Reading the side chains of a minibinder against a DUF4262 domain-containing protein

The target, a DUF4262 domain-containing protein: MLQILDVWGEGRIVQRMNGEDLITGFNDAYNLNKAGQLISNGPFAGGHIPNLIVVWEYDAPDFPLDDHAVPHVTLMGAPITRHVAEEMCRVVARHGKIYLYDPNETDRRMFEAVAIDQGMQLLGRFHPAELDPPFNEITLLAAYVYRAPTSPLPRPKTEH

The starting binder, 71 residues long: MMIDFDNLNPRDERLLLRSIEFLYEELKEAREAGEEGTERYKRLYKALKKHIPIWQKFYGNKGIEEYKELL

A model of the two together, with the target as the first chain:
Amino acid sequence: MLQILDVWGEGRIVQRMNGEDLITGFNDAYNLNKAGQLISNGPFAGGHIPNLIVVWEYDAPDFPLDDHAVPHVTLMGAPITRHVAEEMCRVVARHGKIYLYDPNETDRRMFEAVAIDQGMQLLGRFHPAELDPPFNEITLLAAYVYRAPTSPLPRPKTEH
Amino acid sequence: MMIDFDNLNPRDERLLLRSIEFLYEELKEAREAGEEGTERYKRLYKALKKHIPIWQKFYGNKGIEEYKELL
Repeated sequence: MLQILDVWGEGRIVQRMNGEDLITGFNDAYNLNKAGQLISNGPFAGGHIPNLIVVWEYDAPDFPLDDHAVPHVTLMGAPITRHVAEEMCRVVARHGKIYLYDPNETDRRMFEAVAIDQGMQLLGRFHPAELDPPFNEITLLAAYVYRAPTSPLPRPKTEH
Repeated sequence: MMIDFDNLNPRDERLLLRSIEFLYEELKEAREAGEEGTERYKRLYKALKKHIPIWQKFYGNKGIEEYKELL
């Protein structure tokens, strides 16, 4: 069952949850990335991204996932376009969370505006040590954490 | 991106230093607020206590002179 979506991910969560066996993958954590993208860094550089969910374009990808399907959505080390922000907010589950690790400030402000418009709440900015596993081990950098609403009708646009 | 604490590269050293700085500032603020007994404080303190020796292994006290004093 899909529990974690790492947007533009290359396997960092899968490696952490499974120790160091990238090949076995963790069935509950998936990486969303462009077709043909390979692991770019670390001991597995050049290898295939595990648990890959493919998108065909980088700027305005439609995530191949249902509304509210994903309890935890993460993003680190990549720009955030408005379309990506909208898709992250669409796919995050009710009561779910989005974690932005060390985002570019312009992108963070744009993301936050999108998220608030979708009824999400900024919980704050947290050092990873304040987060539950595996979110405390993805990186050493702080994350802005947003929570999706628990009620189905906080805003007019929740009726899709 | 994973950090290899046994083979710290230049990019990861910057991440570690930023983590230490963040932890120091949050712990200092929590102390001034009398929050040393909280689970949050204990988690942050444990993280600082873990990360400072890793930095010292490669760089001594360079850049963390004031941060290590909280320990």

The site centres on two stretches of the target: R125 through D132, which runs from a strand into a loop and short helix, and the loop from I138 to A142. Target R12, R16, M76 and D102 complete it. The binder meets this surface with its N-terminal loop and first two helices.

Nothing here has been tested at the bench; structures and outcomes alike are model predictions. Each round makes two replacements in the baseline, meaning the best design so far.

Round 1 introduces K28→R and R40→N, which are predicted to impair binding. Binder K28, in helix 1, has no steady target contact, while R40, in helix 2, forms a salt bridge with target E130. Neutral asparagine cannot keep that charge pairing, but the variant can't be placed reliably, so the cause is uncertain. Neither replacement is kept.

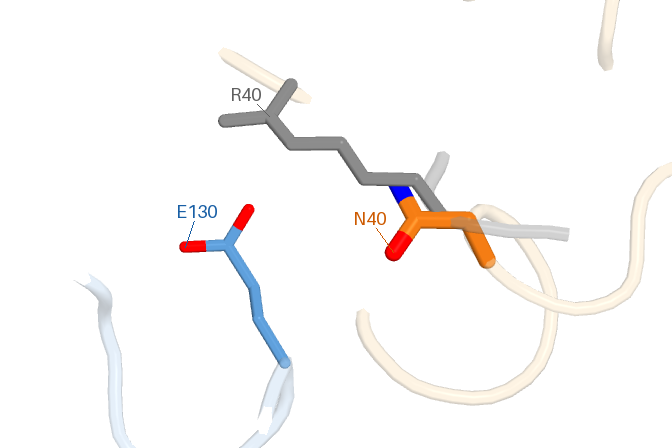
R40→N beside target E130, with the old side chain gray, the new one orange and target residues blue, as in all the close-ups. Only one of the repeated predictions is pictured each time, with dashes for its possible hydrogen bonds; some don't hold up in repeat predictions, and the text doesn't count them.

In round 2, the M2→A, F22→D variant probably binds far less strongly. In the baseline, binder M2 reaches from the N-terminal loop to target R12 and R16, and F22 in helix 1 rests against target R125, H127 and A142. Both replacements remove nonpolar surface, and aspartate puts a charge where a ring sat. The model finds no dependable arrangement, and the baseline stands.

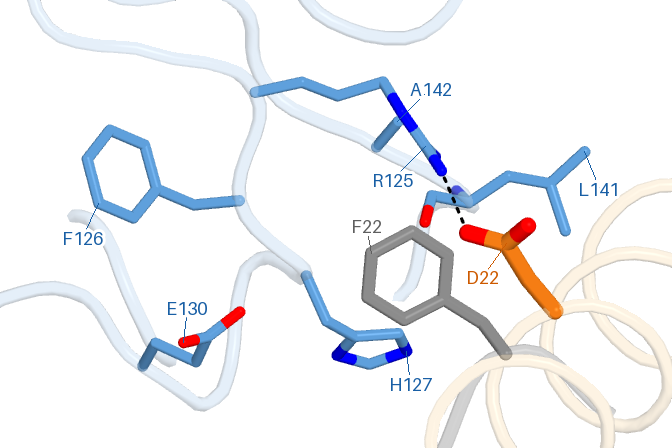
F22→D among target R125, F126, H127, E130, L141 and A142.

Round 3 tries S19→N with R43→K, and predicted binding trails the baseline's. Binder S19, in helix 1, hydrogen-bonds to target H127 and touches L140, whereas R43 in helix 2 only grazes target A129 and E130. Asparagine may be too bulky for the serine's spot, though with the variant's position unresolved that is only an inference. Both are dropped.

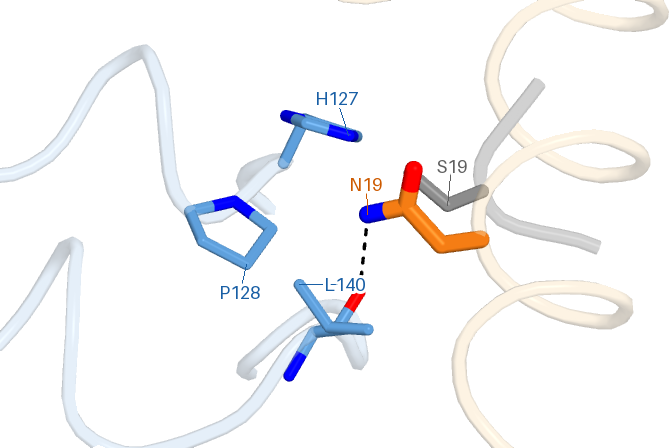
S19→N with target H127, P128 and L140.

If I had to sum up round 4's F22→D plus H51→F in a word, the prediction would be "worse". Binder H51 in helix 2 only brushes target L140, and adding a ring there doesn't make up for losing one at 22. Again no reliable complex emerges, and the pair is discarded. Two setbacks sharing F22→D cast suspicion on the aspartate.

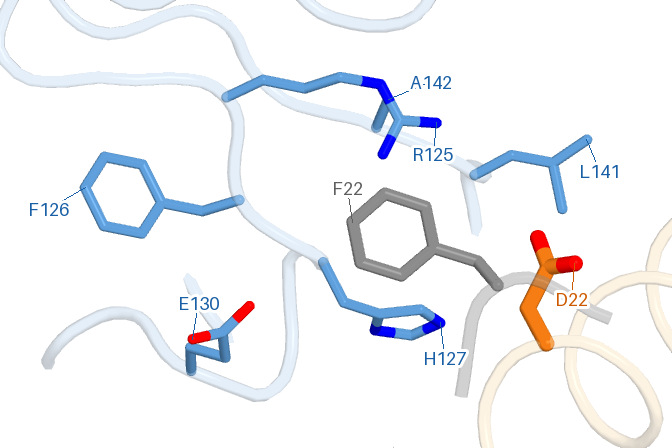
F22→D shown with target R125, F126, H127, E130, L141 and A142.

For round 5, the replacements are E26→K and E35→Q, and predicted binding improves greatly. Binder E26 in helix 1 has no steady contact, but lysine there lies along target E130, forms a salt bridge with it and hydrogen-bonds to the backbone of target R125. Reversing the charge near an acidic residue is the likely explanation. Loop position 35 stays off the target either way, although its share isn't tested separately. Both enter the baseline.

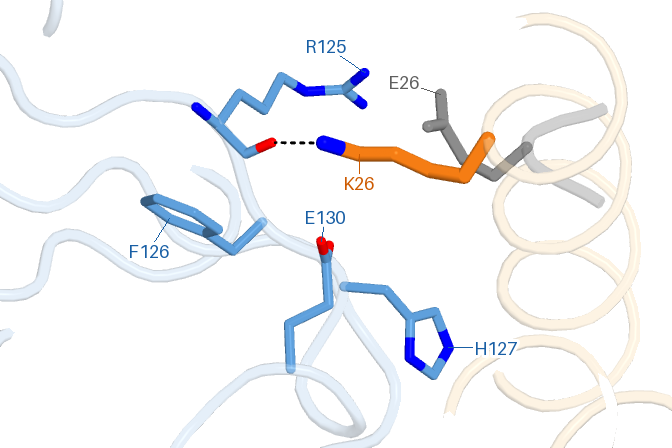
E26→K with target R125, F126, H127 and E130.

Round 6 pairs E25→L with R43→S, producing looser predicted binding. Position 25 in helix 1 makes no steady contact before or after. Binder R43 by now hydrogen-bonds to the backbone of target L131, while the short serine only skims target A129. The binder also shifts: M2 gains contact with target R12, but I3 and L16 leave target L140, and R18 loses its salt bridge to target D102. Arginine's reach may help hold the orientation, and the baseline stays.

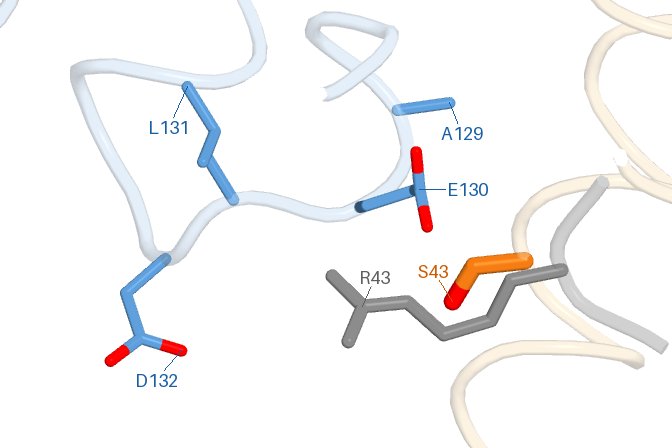
R43→S with target A129, E130, L131 and D132.

Introduced in round 7, I3→V and L15→E are predicted to impair binding severely. Binder I3, in the N-terminal loop, leans on target L140, a contact the shorter valine loses. At 15 in helix 1, glutamate still touches target L141, as leucine did, and adds a salt bridge to target R125. However, the binder moves and its S19 comes away from L140. A new charge pair apparently doesn't pay for disturbing this nonpolar patch, so neither is kept.

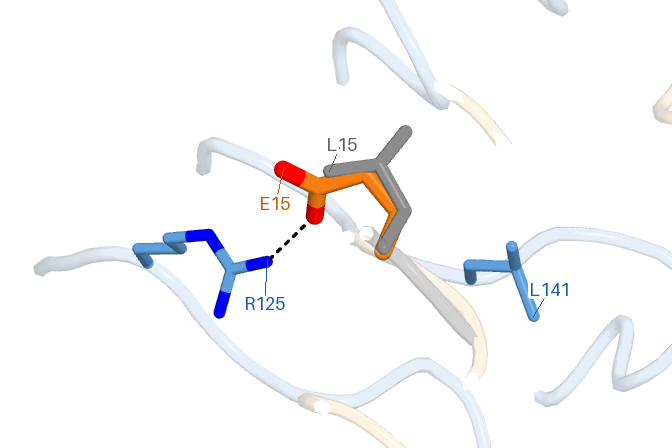
L15→E with target R125 and L141, the old binder superimposed on the new pose.

Round 8's R11→K, R18→H variant probably binds about as strongly as the baseline. Both positions are in helix 1, and 11 has no steady contact with either side chain. Histidine at 18 gives up the salt bridge to target D102 at no evident cost, suggesting that this bridge contributes little. With nothing gained, the baseline keeps both arginines.

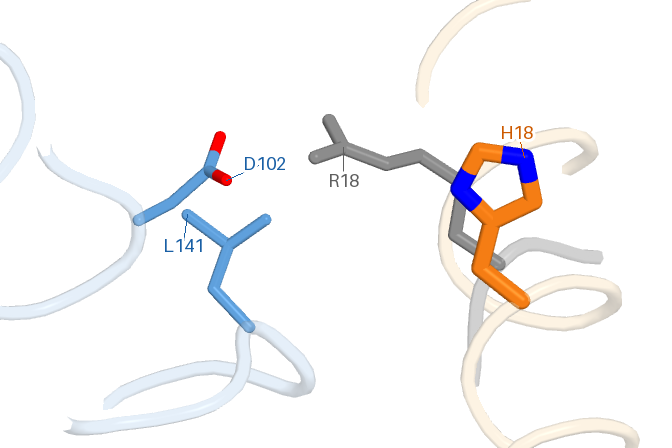
R18→H with target D102 and L141.

Round 9 combines F22→W and K26→R, and modelled binding falls far behind the baseline's. Binder F22 now sits against target R125, F126, H127 and A142, with K26 linking the R125 backbone to E130. The replacements preserve aromaticity and positive charge, but both are larger and differently shaped. Crowding is plausible, though there is no trustworthy complex to inspect. The pair is set aside.

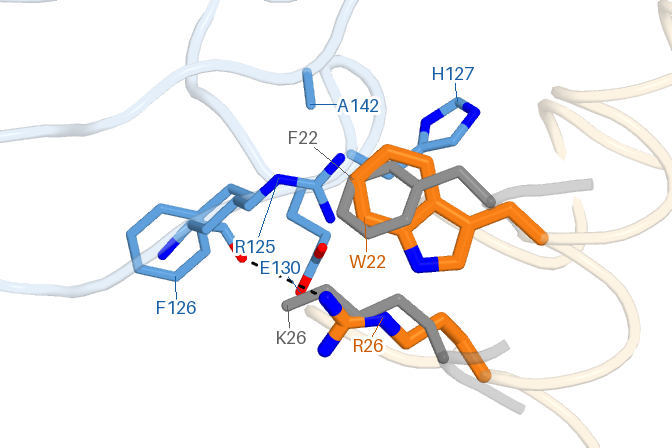
F22→W and K26→R with target R125, F126, H127, E130 and A142.

For I3→A with E25→Y in round 10, the one-word forecast is "worse", and by a wide margin. Alanine probably can't reach target L140 as binder I3 does, echoing the valine result. Tyrosine replaces a residue without steady target contact, but could still contribute to the loss. The variant's placement is uncertain, and the baseline is unchanged.

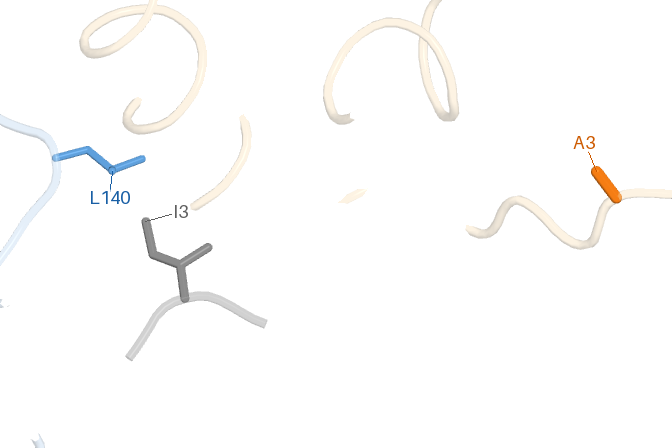
I3→A near target L140, the variant superimposed on the earlier design's pose.

Round 11 brings L23→A and R40→N, and predicted binding improves. Alanine at 23 in helix 1 still touches target H127, as leucine did. Binder N40 trades the salt bridge with target E130 for a hydrogen bond and close contact. Elsewhere in the binder, S19 adds a backbone hydrogen bond to H127, L44 gains contact with H127, and R43 meets target A129. Smaller side chains may let the helices settle closer.

Both replacements join the baseline. R40→N was part of a predicted loss in round 1, but it had a different partner there, and binder K26 wasn't yet present to supply a positive charge to E130.

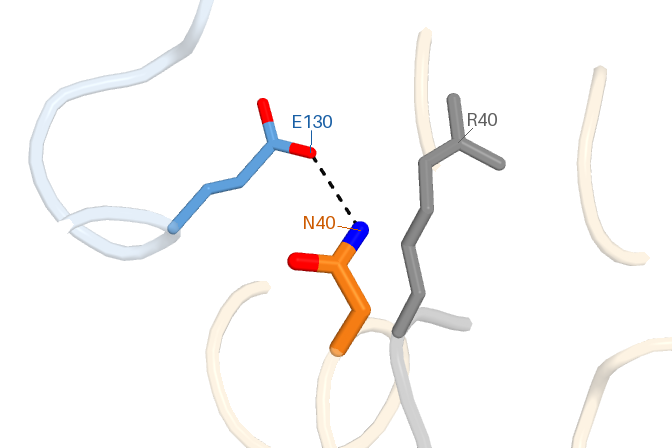
R40→N next to target E130.

In round 12, L15→I with G37→D produces tighter predicted binding. Binder position 15 contacts target L140 and L141 both before and after, and loop position 37 has no steady contact in either form. The one addition is binder M1 against target M76. Isoleucine's branching might fit the two leucines better, but the contacts don't really explain the gain. Both are carried forward.

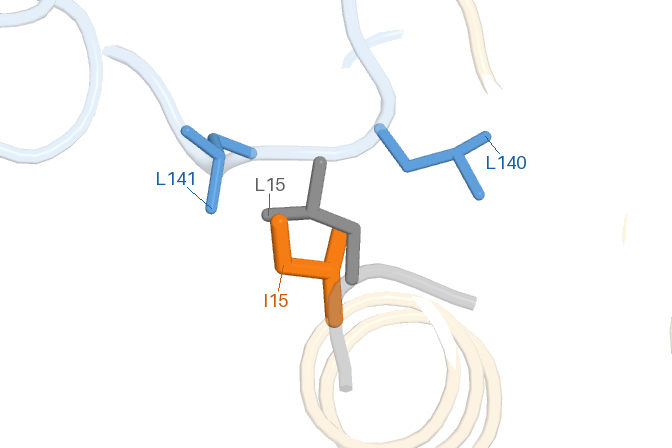
L15→I against target L140 and L141.

Round 13 introduces K26→V and L44→E, which are expected to impair binding heavily. Valine can supply neither the salt bridge nor the side-chain hydrogen bond of binder K26. L44, in helix 2, lies against target H127 and E130, so glutamate there would bring two negative charges together. Either could be responsible, and the model can't settle on a complex. Neither is retained.

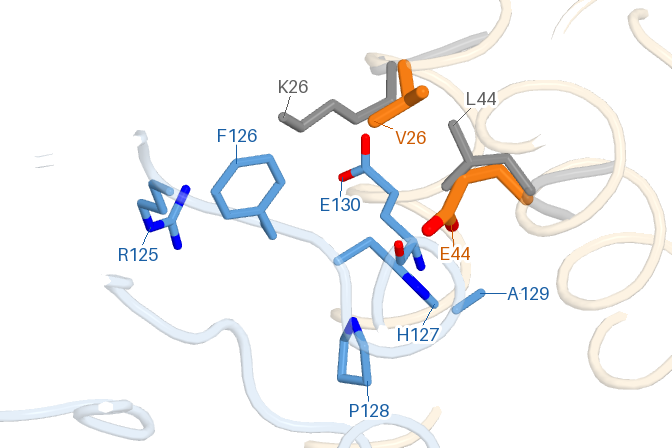
K26→V and L44→E with target R125 through E130, the variant superimposed on the earlier design's pose.

The round 14 variant, F22→I with K26→Y, probably binds much less strongly. Isoleucine stays hydrophobic but lacks the flat face binder F22 offers to target R125, F126, H127 and A142. Tyrosine has no positive charge for target E130. That chemistry fits the result, but no reliable placement backs it up, and the baseline holds.

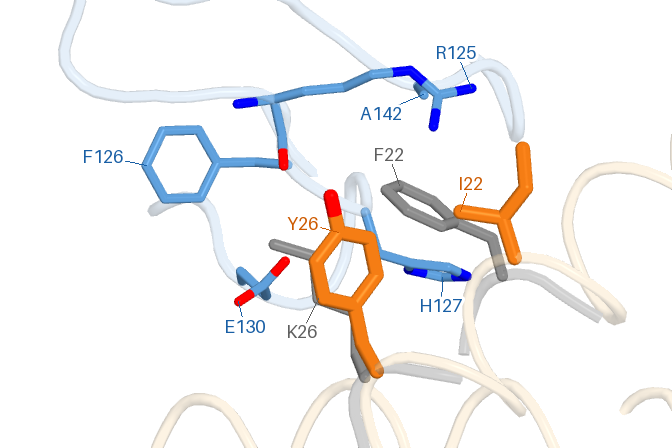
F22→I and K26→Y with target R125, F126, H127, E130 and A142, the variant superimposed on the earlier design's pose.

Round 15 tests I15→E and L44→M, and computed binding trails the baseline's badly. Glutamate puts a charge where binder I15 meets target L140 and L141, while methionine offers target H127 and E130 a more flexible chain than leucine. The new contacts can't be determined. I suspect the glutamate, since it also featured in round 7's large loss. Both are dropped.

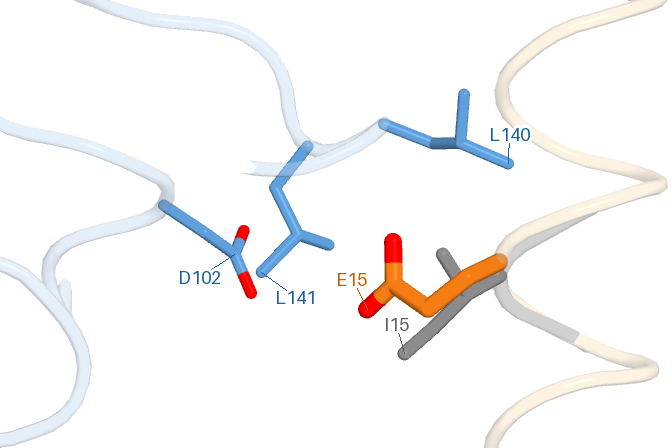
I15→E with target D102, L140 and L141, the variant superimposed on the earlier design's pose.

My short verdict on round 16's S19→R and A23→V is "much worse", as predicted binding goes. Binder S19 hydrogen-bonds to target H127 through both side chain and backbone, and A23 touches the same histidine one helical turn along. Enlarging both could push the helix away, although the variant has no convincing position in which to check this. The small residues stay.

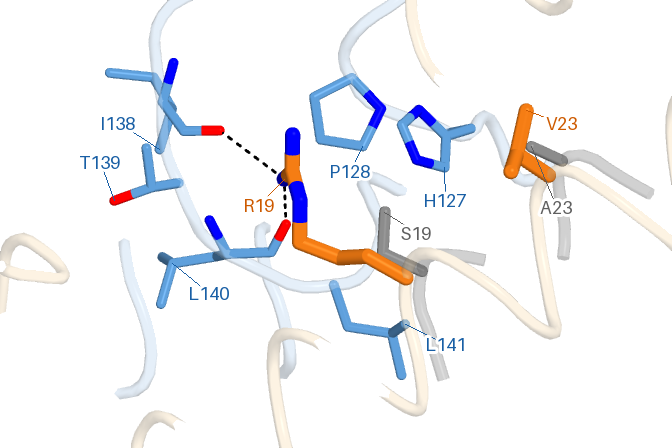
S19→R and A23→V with target H127, P128 and I138 through L141.

For round 17, the replacements are I15→L and K26→R, and predicted binding deteriorates sharply. Binder L15 keeps target L141 but loses L140, and binder M1 leaves target M76. R26 preserves the salt bridge with target E130, yet loses lysine's close contact with that residue and its hydrogen bond to the R125 backbone. Charge alone seems insufficient at 26, though the two replacements can't be separated. Neither is adopted.

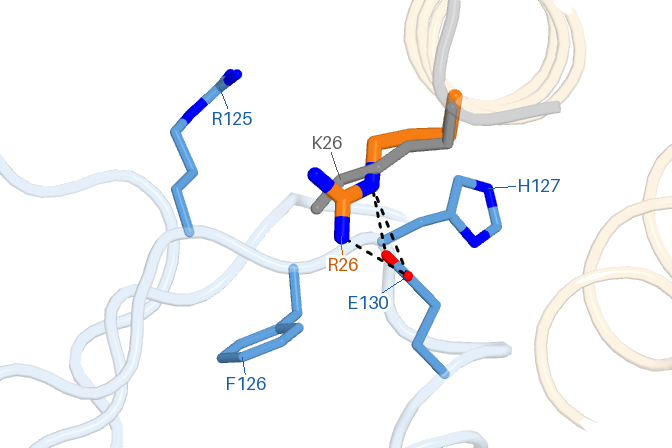
K26→R with target R125, F126, H127 and E130.

The best design overall is therefore the one from round 12, carrying L15→I, L23→A, E26→K, E35→Q, G37→D and R40→N. Its interface is modelled with confidence, and it is predicted to bind far better than the start.

Its sequence: MMIDFDNLNPRDERILLRSIEFAYEKLKEAREAGQEDTENYKRLYKALKKHIPIWQKFYGNKGIEEYKELL

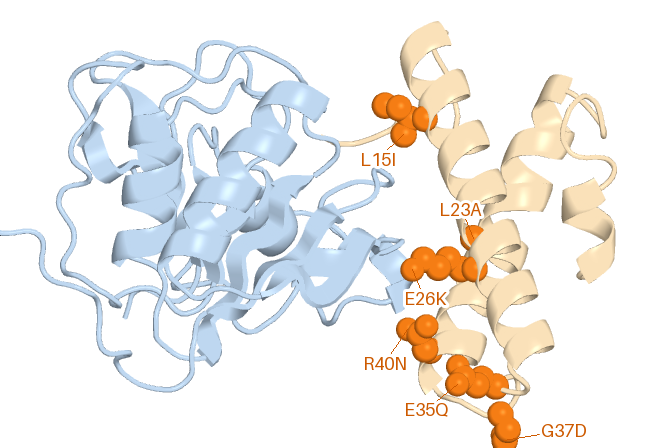
The whole final complex, with the target pale blue, the binder pale orange and side chains that differ from the start as orange spheres.

So what does this target want? Because replacements always came in pairs, single-position preferences remain inferences. The predictions favor a binder that grips target R125 through E130 with phenylalanine at 22 and lysine at 26, the lysine reaching both the R125 backbone and E130. Around target H127 they favor small residues, serine at 19 and alanine at 23, with leucine at 44 alongside. With K26 in place, neutral asparagine at 40 suits target E130, and a long arginine at 43 reaches the backbone of target E130 and L131 and pairs with D132.

Target L140 and L141 appear to want nonpolar cover, chiefly isoleucines at binder 3 and 15, joined by M1 and F5. The salt bridge from binder R18 to target D102 looks dispensable. The predictions argue against acidic residues at binder 15, 22 or 44, extra bulk at 19 and 23, shorter side chains at 3 or 43, and even close chemical substitutes for F22 and K26.